Substitutions in a nanobody directed at phosphoribosylpyrophosphate synthetase

The target was phosphoribosylpyrophosphate synthetase from Cytophagales, possibly a single domain of it.

Target sequence: MTMDTVLEIIKKLQDKGYHIDYNKSPNLKKLEKTPQLFKVDEIFRYEGLTDPEDETIVYAISSGINNQKGILVNGYGIYALPEVEEIINKLNAS

Starting nanobody, numbered sequentially rather than by an antibody scheme: QVQLVESGGGLVQSGDSLRLSCTASGRDYIIHDAGWYRQAPGKRRELVADITSGGDTNYADSVKGRFTISRDNTKDTVYLQMNSLKPEDTAVYYCNASLWLMRGDYWGKGTQVTVSS

Co-folded model of the target and the binder:
Amino acid sequence: MTMDTVLEIIKKLQDKGYHIDYNKSPNLKKLEKTPQLFKVDEIFRYEGLTDPEDETIVYAISSGINNQKGILVNGYGIYALPEVEEIINKLNAS
Amino acid sequence: QVQLVESGGGLVQSGDSLRLSCTASGRDYIIHDAGWYRQAPGKRRELVADITSGGDTNYADSVKGRFTISRDNTKDTVYLQMNSLKPEDTAVYYCNASLWLMRGDYWGKGTQVTVSS
């Protein structure tokens, strides 16, 4: 997946009010601690063009408590970490 | 390598206005949260104003009512409008920002603002 494609999705999601970067602490820890308080609103899946063996997934996420909306990216550069994978598994199980 | 770039500094007289701009170098960066800091000679760097990705703003007491931080997401630019400048506003002004898809915060090299009596 190219940088341009992920950046275009981020711009579109920002326009829809998704302003939190969930890949950054402390936001990532909120997802980890209480995944049941969050909902995945949209999923965008792209094959990794920079690393074609990896899929990049962009999640539009909202909180059921305070209407905060944000973005979680899996599989892109520094965001291809085991801790992100674990959080996504928890979000999918809810 | 990402570098934030400030512009708009200069020498002005008390009561004048200046507008500072901050952009990320390179074509593929989106500013997430950003702020303006300043450092006068012999003093510690201090927050002047910040703005979140969602447009929420915060100001130091010393600049409230005179300075306005804003952003234009279509240009990936953050601004600091400085009105009613005073000699005490003299400092080097620094942009600080986080970027989408990037770890940490980034700083510019700063732009000098000098306000004479």

All structures and effects on binding described here came from computation, not experiment.

The first step combined S53L, L99F and L101P, and the variant was predicted to perform far worse than the starting design, which remained the reference. In that design, Ser53 in CDR2 hydrogen-bonded to the target's Gln14 and His19. In CDR3, the backbone of Leu99 bonded to target Lys24, while Leu101 lay against target Val6, Leu7, Ile10, Val73, Tyr76 and Tyr79. The variant could not be placed reliably. Leucine lacks serine's hydroxyl and proline constrains the backbone, but no single substitution could be blamed.

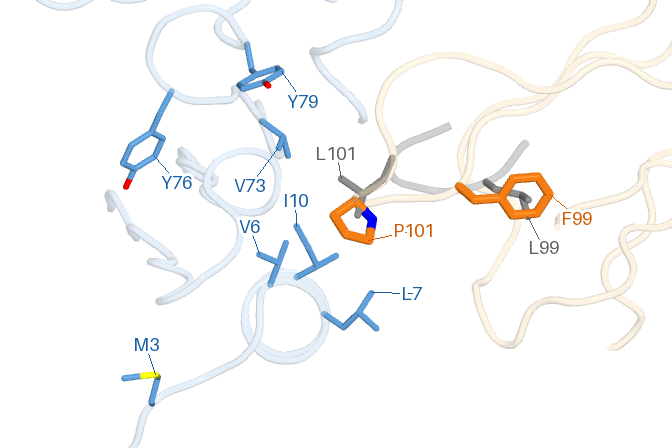
L101P and L99F with target residues including Leu7, Ile10, Val73 and Tyr79; in close-ups, old side chains are gray, new ones orange and target residues blue. Here and below, any dashes link polar atoms that lie close in one sampled model; the text follows the consensus of the predictions, so the two can differ.

The result of G54S, in CDR2, was poorer predicted binding. Gly54 had only grazed target His19, and serine added just a marginal contact with Ile20. Nearby, the binder's Ser53 lost its hydrogen bond to target Gln14 and its packing on His19, while the binder's His32 switched its bond from the backbone of His19 to that of Asp21. The cost probably lay in disturbing these neighbours.

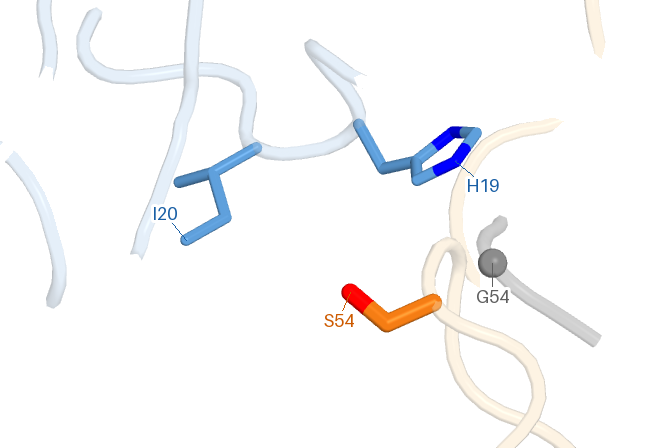
G54S with target His19 and Ile20.

The computed affinity conferred by H32L, in CDR1, trailed that of the reference by a wide margin. His32 had hydrogen-bonded to the backbone of target His19 and rested against Asp21, whereas the variant had no dependable bound arrangement. Leucine cannot make that bond and is presumably a poor neighbour for a carboxylate.

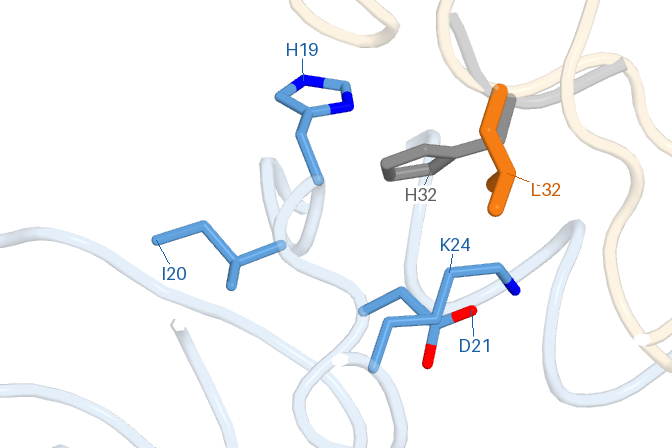
H32L laid onto the earlier design's pose, with target His19, Ile20, Asp21 and Lys24.

The S98D variant was predicted to bind better, and it became the reference. Ser98 in CDR3 had scarcely reached target Lys24, but aspartate formed a salt bridge with it. This attraction apparently outweighed the new carboxylate's proximity to the like charge of target Asp21.

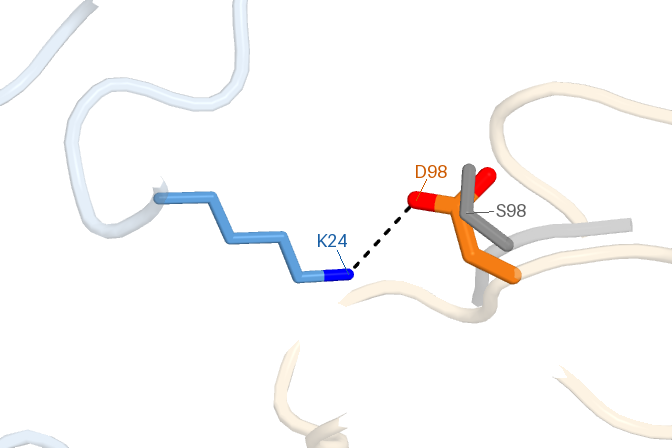
S98D with target Lys24.

Taken together, H32R, L99I and R103E were, in a word, worse for predicted binding. Arg32 exchanged histidine's contacts for a salt bridge with target Asp21, but brought positive charge close to Lys24. Ile99 lost the backbone bond to target Lys24, and Glu103 in CDR3 lay against target Ile78 as arginine had. The backbone of the binder's Ser53 also lost a bond to target His19. The lost hydrogen bonds may have outweighed the new ion pair.

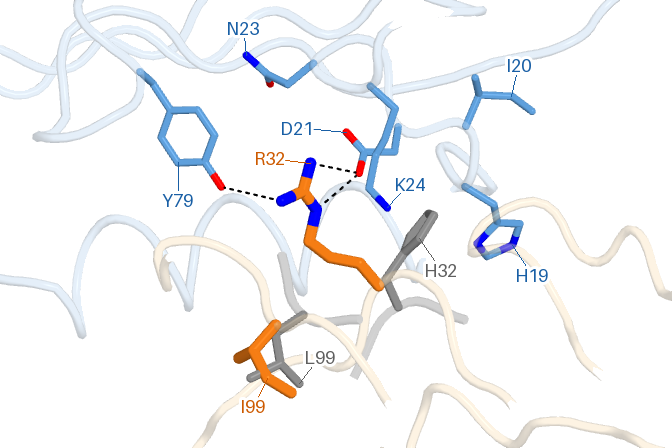
H32R and L99I with target residues including His19, Asp21 and Lys24.

Against the target, the G54Y variant was predicted to perform worse than the reference. Tyrosine packed on target His19, and new hydrogen bonds joined the binder's Ser53 to the His19 backbone and the backbone of its Leu101 to target Tyr79. However, Ser53 gave up its bonds to the side chains of Gln14 and His19. As with G54S, the decline accompanied loss of the Gln14 bond, suggesting that this mattered more than added packing.

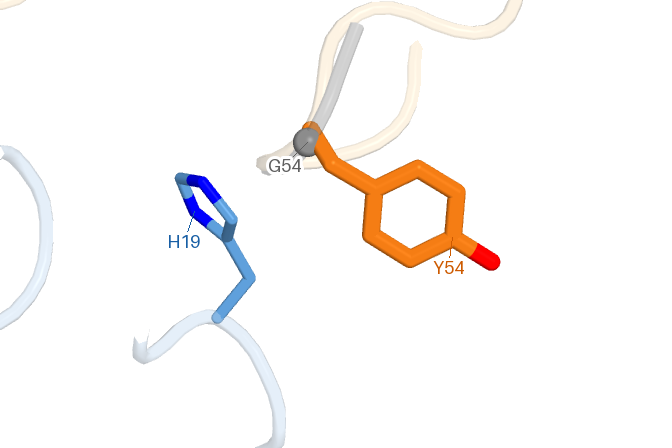
G54Y with target His19.

D98P led to much poorer predicted binding. It removed the salt bridge to target Lys24, and no credible complex emerged. Proline also restricts the backbone, so it may have distorted the adjoining stretch of CDR3 that contacted the target.

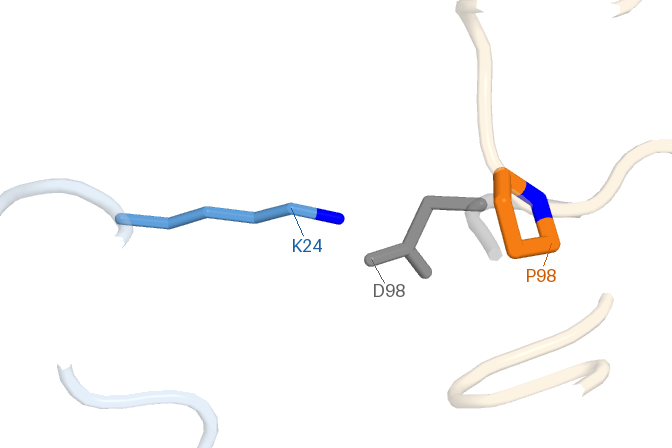
D98P laid onto the earlier design's pose, with target Lys24.

The modelled affinity conferred by I30L, D98T and R103W fell short of the reference. Leu30 in CDR1 packed on Leu7, Ile10 and Lys11 of a target helix, just as isoleucine had. Thr98 only brushed target Lys24, and Trp103 lay against target Leu81 instead of Ile78. The missing salt bridge was a plausible cause, although the tryptophan could also have contributed.

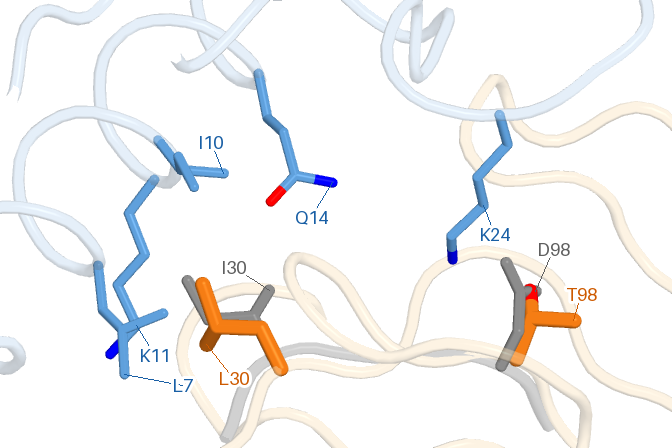
I30L and D98T with target Leu7, Ile10, Lys11, Gln14 and Lys24.

The variant carrying I30L, S53N and R103E was predicted to bind better, and all three substitutions were carried into the new reference. Leu30 again preserved the helix contacts. Asn53 kept the side-chain hydrogen bonds to target Gln14 and His19 and now packed against both, while Glu103 left target Ile78 for glancing contacts with Asn23, Lys24 and Ser25. Elsewhere in the binder, Asp28 settled against target Met3, Leu101 gained a backbone bond to target Asp21 and packing on Asn23, and Asp98 was no longer close to Asp21. Since I30L and R103E had each appeared in a poorer variant, the longer polar side chain at position 53 was an attractive explanation, but it was never tested alone.

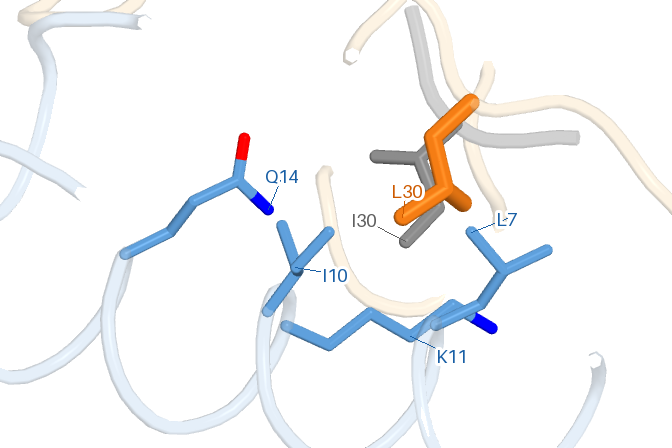
I30L with target Leu7, Ile10, Lys11 and Gln14.

In brief, I31Y in CDR1 was unfavourable for predicted binding. Isoleucine and tyrosine alike made only slight contact with target Gln14, so the contacts did not explain the decline.

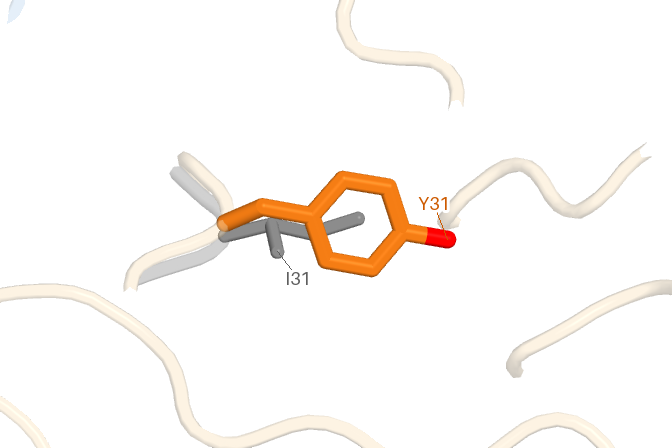
I31Y, with no target residue close enough to be drawn.

With D28E, L30Q and D98W, the nanobody was predicted to perform far worse than the reference. No reliable pose was found. These substitutions lengthened an acidic side chain near target Asp4, put a polar amide against Leu7 and Ile10, and replaced the partner of Lys24 with a bulky ring. The latter two seemed chemically the more disruptive, though their effects could not be separated.

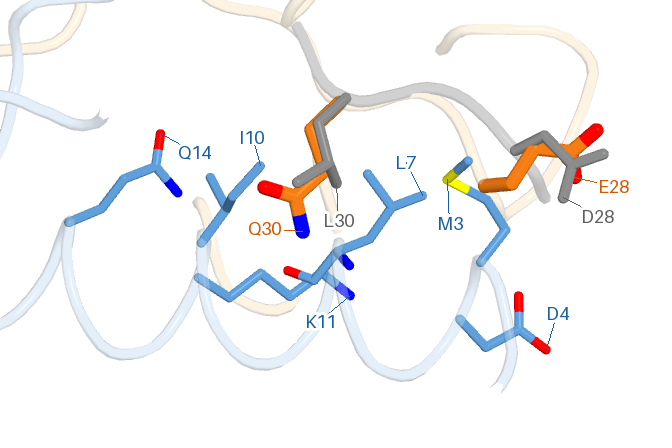
L30Q and D28E laid onto the earlier design's pose, with target residues including Asp4, Leu7 and Ile10.

D28S left predicted binding essentially unaffected, and the reference was retained. Asp28 in CDR1 had packed on target Met3 while lying near the like charge of Asp4; serine only skimmed Met3, Asp4 and Leu7. Either lost packing offset the relief of repulsion, or neither mattered much.

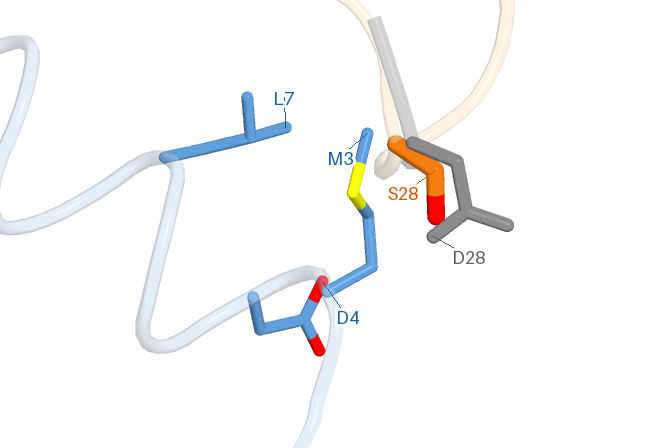
D28S with target Met3, Asp4 and Leu7.

The computed affinity conferred by G54Q roughly equalled that of the reference, and it was not kept. Glutamine packed on target His19, this time with no loss of bonds from position 53, now asparagine. Position 54 could therefore accept a side chain, apparently provided its neighbour was undisturbed, but the extra packing brought no evident benefit.

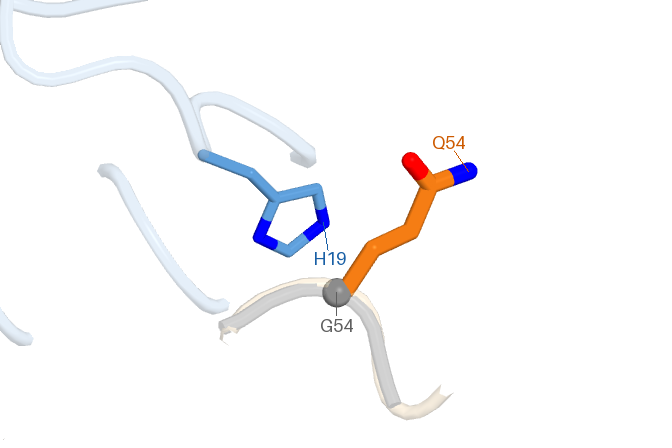
G54Q with target His19.

The variant combining L30R, G54I and L101E was predicted to bind far worse. It yielded no trustworthy complex. Leu30 had covered target Leu7 and Ile10, and Leu101 had packed on target Ile10, Asn23 and Val73. Placing charges against this largely hydrophobic surface was probably costly, although the branched isoleucine at position 54 may have shared the blame.

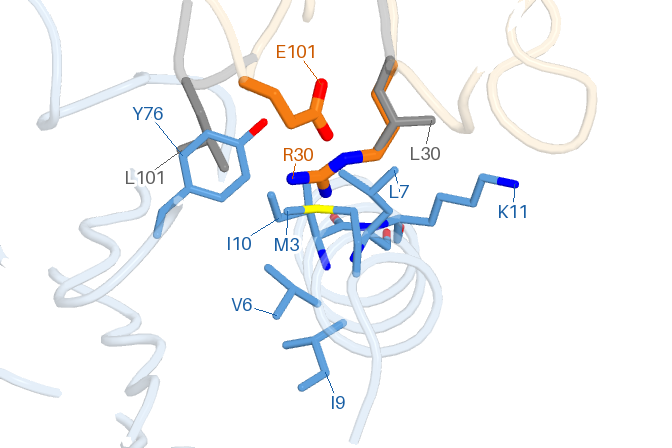
L101E and L30R laid onto the earlier design's pose, with target residues including Val6, Leu7, Ile10 and Lys11.

The set D28E, D98A and L99M was, in a word, neutral for predicted binding, and was not adopted. Glu28 made only faint contact with target Met3, Asp4 and Leu7, and Met99 kept the backbone bond to target Lys24. Ala98 gave up the salt bridge, and the binder's His32 no longer packed on target Asp21. The salt bridge was thus dispensable in this setting, perhaps because the other substitutions compensated.

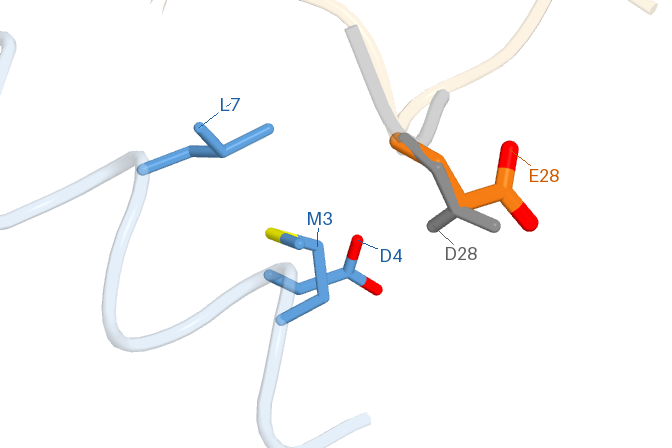
D28E with target Met3, Asp4 and Leu7.

Against the target, the H32K variant was predicted to perform far worse than the reference. Like arginine, lysine formed a salt bridge with target Asp21 but approached Lys24 and lost the bond to the His19 backbone. The binder's Asn53 shifted its bond from the side chain of His19 to the backbone and stopped packing on Gln14. Its Asp28 left target Met3, although Leu101 gained contact with target Leu7. Histidine probably suited this site because it could hydrogen-bond between opposite charges while remaining largely neutral.

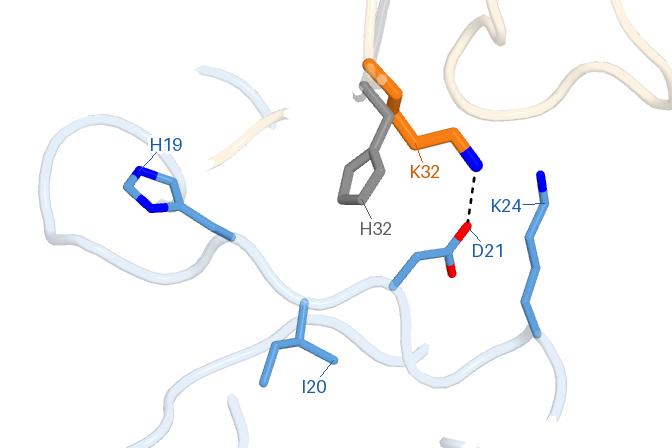
H32K with target His19, Ile20, Asp21 and Lys24.

The best design overall carried I30L, S53N, S98D and R103E. It was predicted to bind far better than the starting nanobody, with a confidently modelled interface.

Its sequence was: QVQLVESGGGLVQSGDSLRLSCTASGRDYLIHDAGWYRQAPGKRRELVADITNGGDTNYADSVKGRFTISRDNTKDTVYLQMNSLKPEDTAVYYCNADLWLMEGDYWGKGTQVTVSS

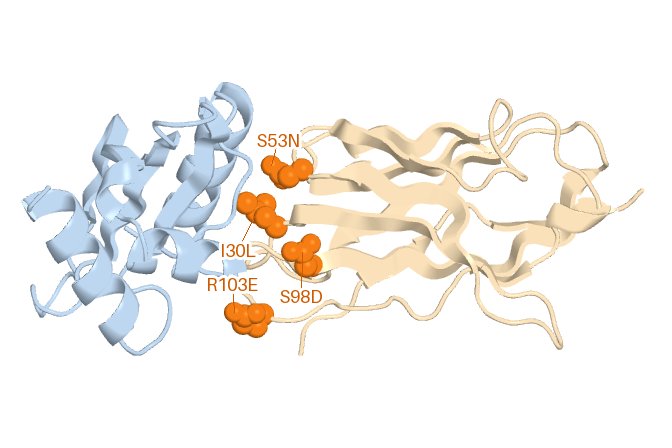
The whole final complex, with the target pale blue, the binder pale orange and side chains that differ from the start as orange spheres.

The predictions favoured a binder that covered the target's helix around Leu7 and Ile10 with hydrophobic side chains and met Gln14 and the loop from His19 to Lys24 with hydrogen bonds. Leucine or isoleucine at binder position 30 and leucine at 101 supplied the hydrophobic cover. Trp100, which was never varied, lay against target Ile10, Gln14, His19, Ile20, Asp21 and Ile71 and hydrogen-bonded to Gln14. The favoured polar partners were histidine at 32 for the His19 backbone, asparagine or serine at 53 for Gln14 and His19, and aspartate at 98, helpful though not always necessary, for Lys24. The backbones of binder residues 99 and 102 also bonded to Lys24, and the binder's Arg27, likewise untested, paired with target Asp4.

Position 28 was tolerant, whereas nothing improved on glycine at 54 and tyrosine at 31 was unfavourable. The predictions argued against leucine or a positive charge at 32, proline at 98, and changes that disturbed the hydrogen bonds of residue 53. Less certainly, because these were tested only in combination, they disfavoured polar or charged side chains at 30 and glutamate or proline at 101.